# Designing a nanobody against a DUF1508 domain-containing protein

The target, from the Rhizobium/Agrobacterium group: MSSLSGYETHEGLSVRVEIFQIAGTDHWWLEVIDTNGRLTRWDAPFASEKDAYLEFCATVVIEGMREFTQ

The starting nanobody, numbered sequentially rather than by an antibody scheme: QVQLQESGGGLVQAGGSLRLSCAASGNIDGDNLMGWYRQAPGKERELVASITSSGSINYADSVKGRFTISRDNAKNTVYLQMNSLKPEDTAVYYCAAIILDDDDDDSLKEGYSDYWGQGTQVTVSS

Structure prediction before any mutation:
């Protein structure tokens, strides 16, 4: 579990961001879980934990937190 | 301060191709993501393609296999090759950059800046 994982609050909404590496791989994965347990998962891995975090930030900036709660 | 300049938009017939370019000027050192986002009239802005400085790529499902994003880090420029264009690809295409702050403190992970181009119109006629 990356140190970049944790709770994120934007636009008055909160989600849990999970950035993790599967053992034996160099690939990082991104999942976002809203307060109702709705899971958003990216289907392709990232080269680094920072790349995964950048994708989360991009989603918030472009589409907003509501992307995770619908 | 970062400025983004898009180019390459225009009018093209269905089945045609266009190549968009986005050049970043200013300080974009550090981990960043650059990409293309589009907004059609009456619709919300959506991801088209993005690429990080370390090479991680993301595409919207609707463009996979037709669009290719690439990046020249020496020029701080991203390119979007759009093939097999369809009328539903008609939109204003925006270049964006998201740059993580150059800070050693991991507790400041929310320290990022976002920058946007003015947009370039892509119109695909049937």

All structures and outcomes here were computed, and none was checked by experiment.

## Candidate 1

Introduced into the binder, L33->F (CDR1), S56->N (CDR2) and Y112->V (CDR3) compromised predicted affinity. Originally, L33 lay against target L54 and A58, S56 hydrogen-bonded to target D51 and the A47 backbone, and Y112 covered target C57 and V61. The mutant could not be placed reliably, so its contacts offered no explanation. The starting design remained the current lead.

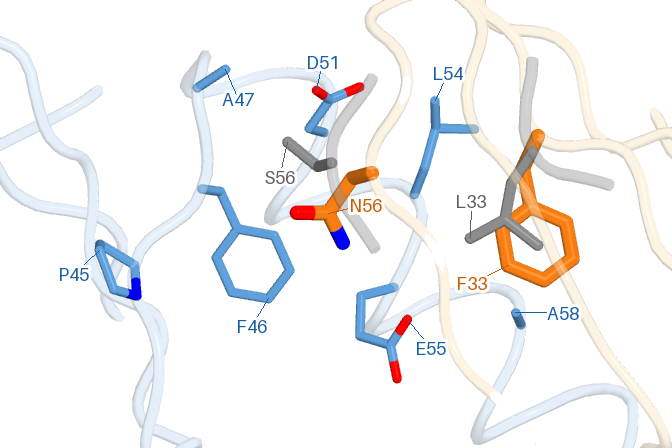
S56->N and L33->F near target A47, D51, L54 and A58, with old side chains gray, new ones orange and target residues blue. The close-ups each come from a single predicted structure, whose polar contacts are dashed; the discussion ignores those that don't recur across predictions.

## Candidate 2

As a result of Y112->W in CDR3, predicted affinity was gained. Tryptophan kept the tyrosine's contacts with target C57 and V61 and also reached H10, Y53 and V60. Its larger ring probably buried more of this mostly hydrophobic surface, outweighing the loss of binder S56's hydrogen bond to the target backbone. This became the current lead.

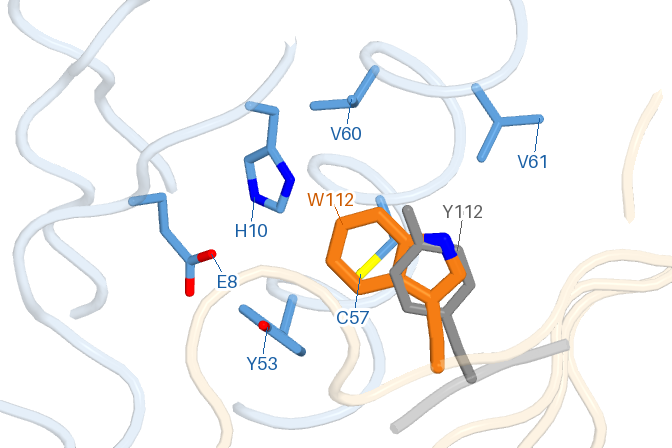
Y112->W with target H10, Y53, C57, V60 and V61.

## Candidate 3

The predicted effect of S50->R (CDR2) and K109->P (CDR3) on binding was neutral. Where serine had made no stable contact, arginine formed salt bridges with target E55 and E63, hydrogen-bonded to T59 and touched A58. Proline met target L4 and Y53, whereas lysine had only grazed E8. Despite these added contacts, neither mutation was kept.

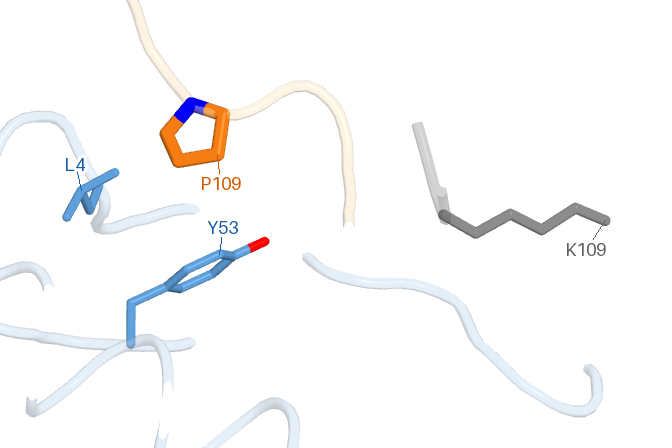
K109->P near target L4 and Y53, with the old binder laid onto the new pose.

## Candidate 4

Relative to the current lead, D31->A (CDR1), S56->N (CDR2) and I98->V (CDR3) made a poorer predicted binder. Alanine gave up a salt bridge to target K50, although binder D102 gained one. Asparagine lost serine's hydrogen bond to target D51, and the shorter valine withdrew from target C57, A58 and V61. Any of these losses could have mattered, and the set was dropped.

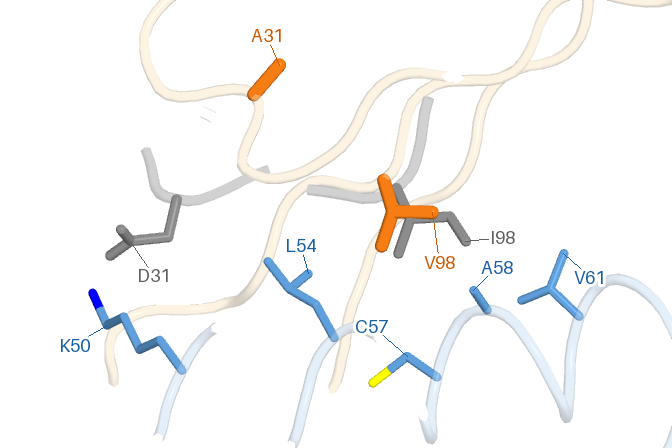
I98->V and D31->A with target K50, L54, C57, A58 and V61.

## Candidate 5

Engineered into the current lead, S50->R in CDR2 preserved predicted binding. Arginine reached target E55 and A58, which serine had not engaged. Exposed salt bridges often barely repay the cost of displacing water, which might explain the tie. The lead was unchanged.

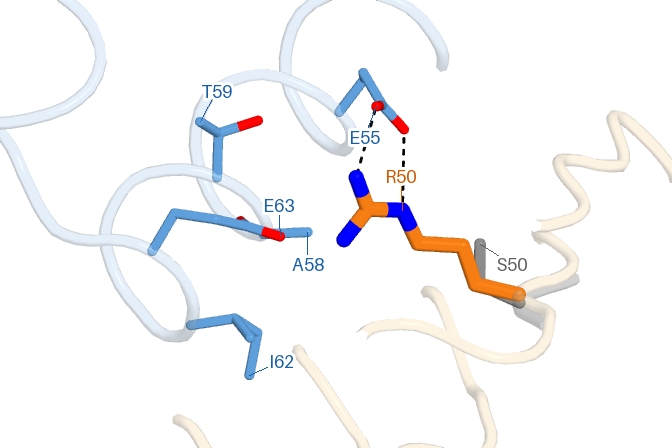
S50->R with target E55, A58 and E63.

## Candidate 6

Introduced together, D31->Q (CDR1) and W112->S (CDR3) compromised predicted affinity. Glutamine still touched target K50 but could not form a salt bridge. Serine merely brushed target C57, uncovering the patch that tryptophan had spanned. Given candidate 2, the missing ring was a likely contributor. Both were discarded.

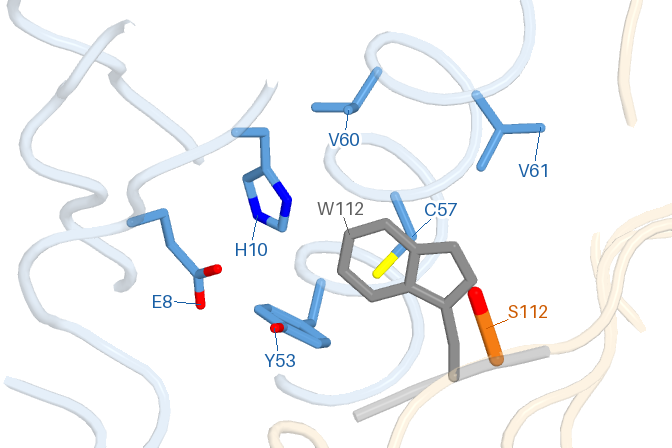
W112->S with target H10, Y53, C57, V60 and V61.

## Candidate 7

As a result of N58->T in CDR2, predicted affinity was neither gained nor lost. Asparagine had only skimmed target E55, and threonine skimmed E55 and F46, so little seemed to be at stake in this pose. The lead kept N58.

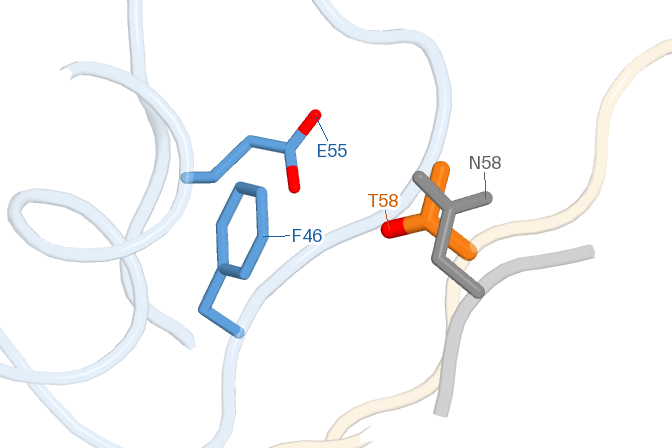
N58->T beside target F46 and E55.

## Candidate 8

The predicted effect of S50->R (CDR2) with I98->M and E110->Q (both CDR3) was positive. The pose shifted. Arginine engaged target E55, E63, T59 and A58, while the flexible methionine reached target I62 in place of isoleucine's C57, A58 and V61. Position 110 made no lasting contact before or after.

Binder S56 and N58 gained hydrogen bonds, while S54 lost one and W112 left target H10 and V60. Since S50->R alone had been neutral, the gain presumably needed at least one CDR3 mutation. All three entered the current lead.

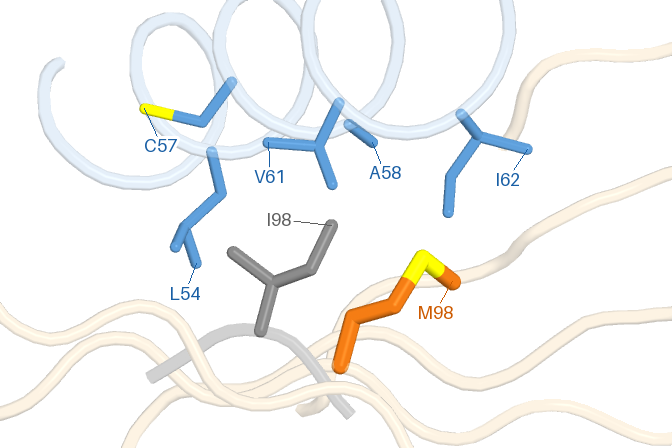
I98->M with target C57, A58, V61 and I62.

## Candidate 9

Relative to the current lead, I28->L (CDR1) and K109->P (CDR3) made a better predicted binder. Neither new residue held a target contact, and the old lysine had only brushed target E8 and Y53. Elsewhere, binder L108 traded target L4 and Y53 for H10, and binder N58 reached target W42. Proline might have stiffened the loop favorably, but it had brought no gain in candidate 3, and I28->L was not tested alone. Both were carried forward.

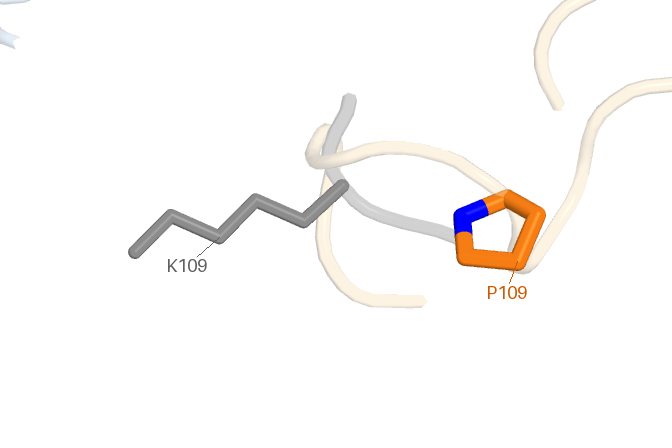
K109->P, with the old binder laid onto the new pose and no target residue close enough to draw.

## Candidate 10

Engineered into the current lead, N58->T (CDR2) and L108->T (CDR3) greatly loosened predicted binding. T58 kept the hydrogen bond to target E55 but lost W42. Leucine had covered target H10, C57, V60 and V61, a patch that the small, polar T108 abandoned. That looked the likelier cause, although N58->T had been harmless only in an earlier pose. Neither was kept.

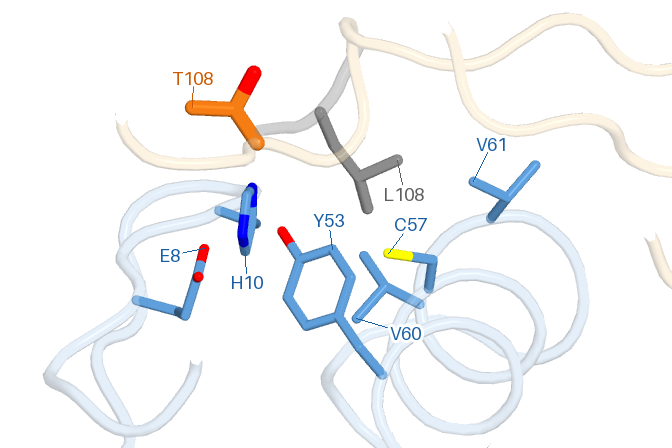
L108->T with target H10, C57, V60 and V61.

## Candidate 11

Introduced into the binder, L33->F (CDR1) and R50->N (CDR2) severely compromised predicted affinity. Leucine had touched target L54, and arginine had paired with target E55 and E63, which a short, neutral asparagine could hardly reproduce. No dependable pose emerged, leaving the cause uncertain and the lead unchanged.

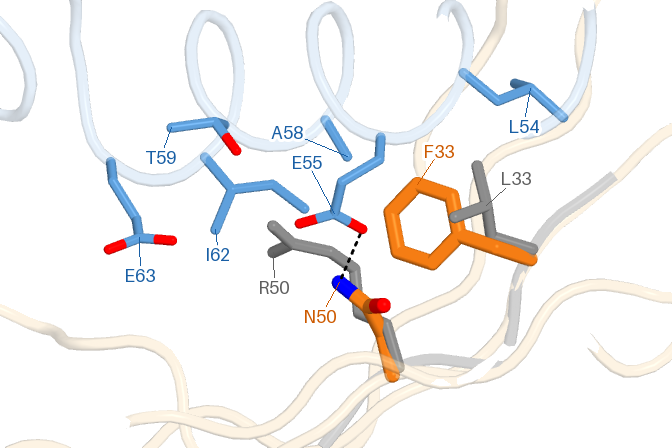
R50->N and L33->F with target L54, E55, A58 and E63.

## Candidate 12

As a result of D31->G and L33->V in CDR1, much predicted affinity was lost. Glycine gave up the contact with target K50, and valine scarcely reached target L54. Removing aspartate's unfavorable proximity to target D51 apparently did not compensate for shortening both side chains. The pair was rejected.

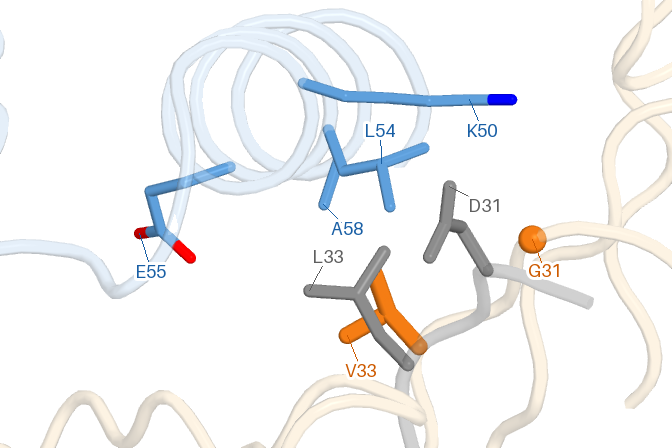
L33->V and D31->G with target K50 and L54.

## Candidate 13

The predicted effect of L33->N (CDR1) and N58->D (CDR2) was strongly negative. Asparagine made only faint contact with target L54, a hydrophobic partner better suited to leucine. D58 hydrogen-bonded to target W42 but put a negative charge beside E55, formerly a hydrogen-bond partner. Binder L108 also lost much of its patch. The lead stood.

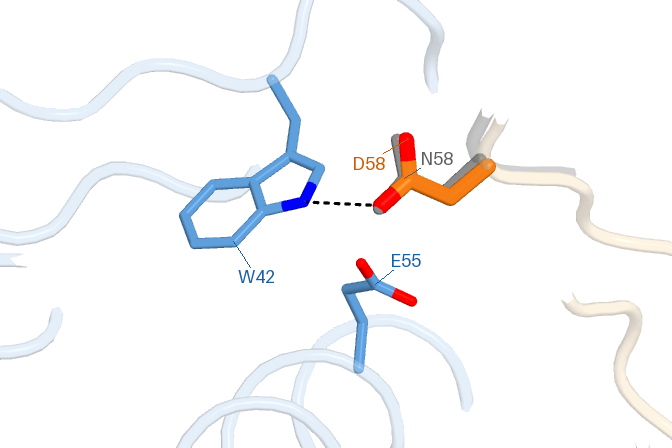
N58->D between target W42 and E55.

## Candidate 14

Relative to the current lead, S54->G and N58->T (both CDR2) with L108->T (CDR3) made a poorer predicted binder. As in candidate 10, the threonines lost target W42 and the patch around V60. The drop was smaller with glycine present, but the contacts did not show why, since serine and glycine alike only grazed target A47 and D51. None was retained.

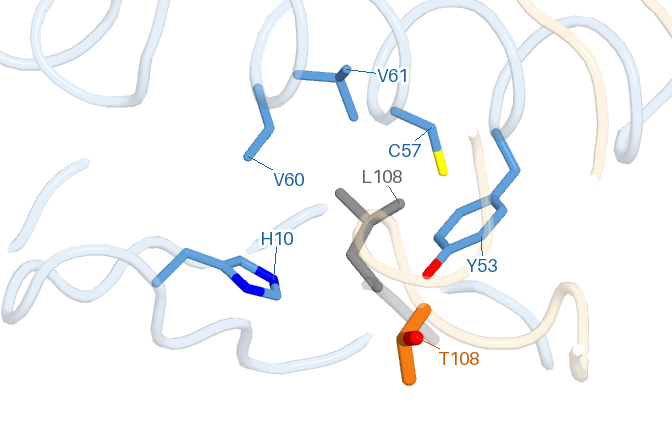
L108->T with target H10, Y53, C57, V60 and V61.

## Candidate 15

Engineered into the current lead, L33->F (CDR1) and D102->E (CDR3) sharply loosened predicted binding. Glutamate kept the salt bridge to target K50, and phenylalanine added target A58 and I62 to leucine's L54. However, binder M98 lost target I62 and binder L100 lost target Y53, suggesting that the ring crowded its neighbors. Both mutations were dropped.

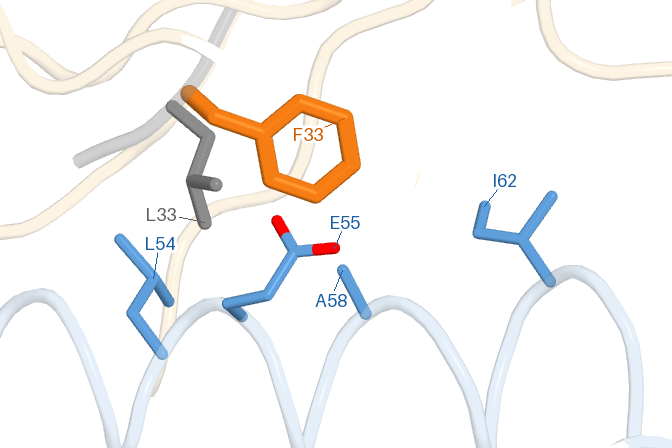
L33->F with target L54, A58 and I62.

## Candidate 16

Introduced together, N32->Y (CDR1) and L100->Q (CDR3) badly compromised predicted affinity. Position 32 stayed at the fringe of target L54. Leucine had rested against target Y53 and L54, whereas the polar glutamine held neither, plausibly costing hydrophobic burial. The lead was retained.

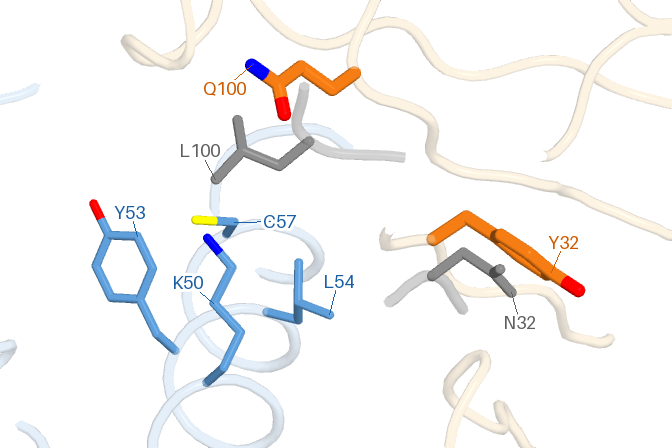
L100->Q and N32->Y with target K50, Y53 and L54.

## Candidate 17

As a result of R50->S (CDR2) and W112->Y (CDR3), predicted affinity fell steeply. Serine hydrogen-bonded to target E55 but lost arginine's salt bridges. Tyrosine kept target C57 and V61 but lost A58 and I62. Reverting to these starting residues seemed to weaken polar and hydrophobic contacts at once, and neither reversion was adopted.

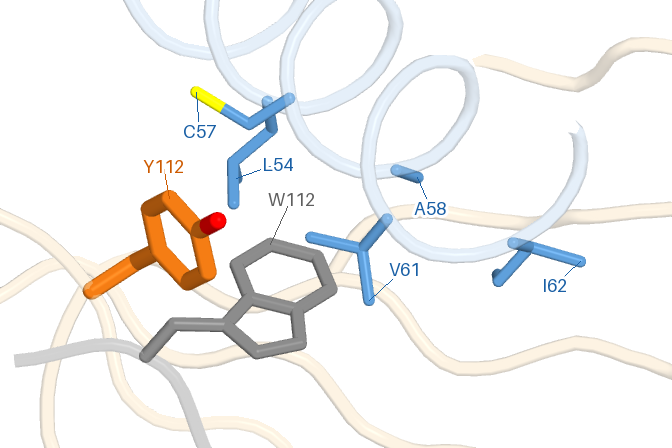
W112->Y with target C57, A58, V61 and I62.

## Candidate 18

The predicted effect of T52->E and S56->T in CDR2 was strongly negative. Glutamate replaced a hydrogen bond to target D51 with likely repulsion from D51 and E55. T56 still bonded to target D51 but lost the A47 backbone. Neither was kept.

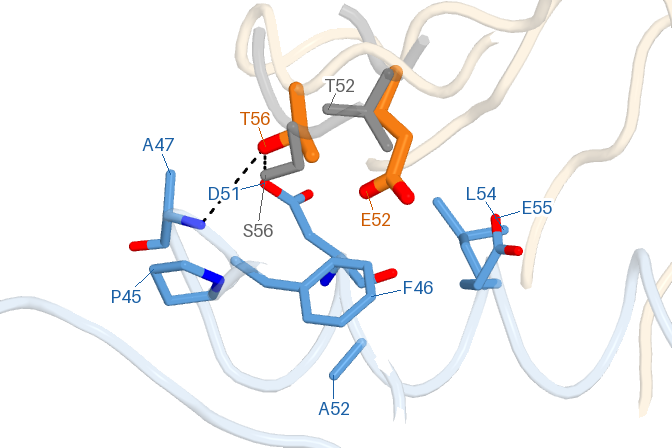
S56->T and T52->E with target F46, A47, D51 and E55.

## What the predictions favored

The best design was candidate 9, carrying I28->L, S50->R, I98->M, K109->P, E110->Q and Y112->W. It was predicted to bind far better than the start, with a confidently modelled interface.

Its sequence: QVQLQESGGGLVQAGGSLRLSCAASGNLDGDNLMGWYRQAPGKERELVARITSSGSINYADSVKGRFTISRDNAKNTVYLQMNSLKPEDTAVYYCAAMILDDDDDDSLPQGWSDYWGQGTQVTVSS

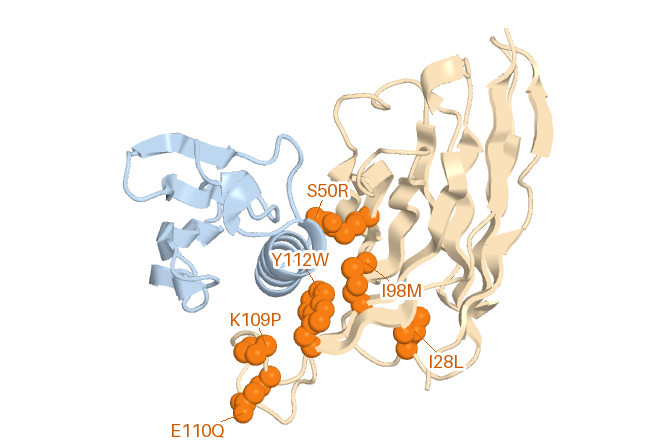
The final complex, with the target pale blue, the binder pale orange and side chains that differ from the start as orange spheres.

The predictions favored hydrophobic cover of the target's helical surface from Y53 to I62. Binder L33, M98, L100, L108 and W112 supplied it, with framework Y37 and W116 against target I62. Tryptophan at 112 was the only gain traced to a single mutation. Leucine seemed the right fit at 33, as every candidate replacing it fared worse, though always alongside other mutations.

Around that surface, the predictions favored complementary polar groups. Binder R50 paired with target E55 and E63, although it had not helped alone, and binder D102 paired with target K50. Small, neutral hydrogen-bonding residues at binder 52, 56 and 58 suited target D51 and E55.

Disfavored combinations put negative charge beside those acids, placed polar residues at binder 33, 100 or 108, crowded position 33, or shrank position 112.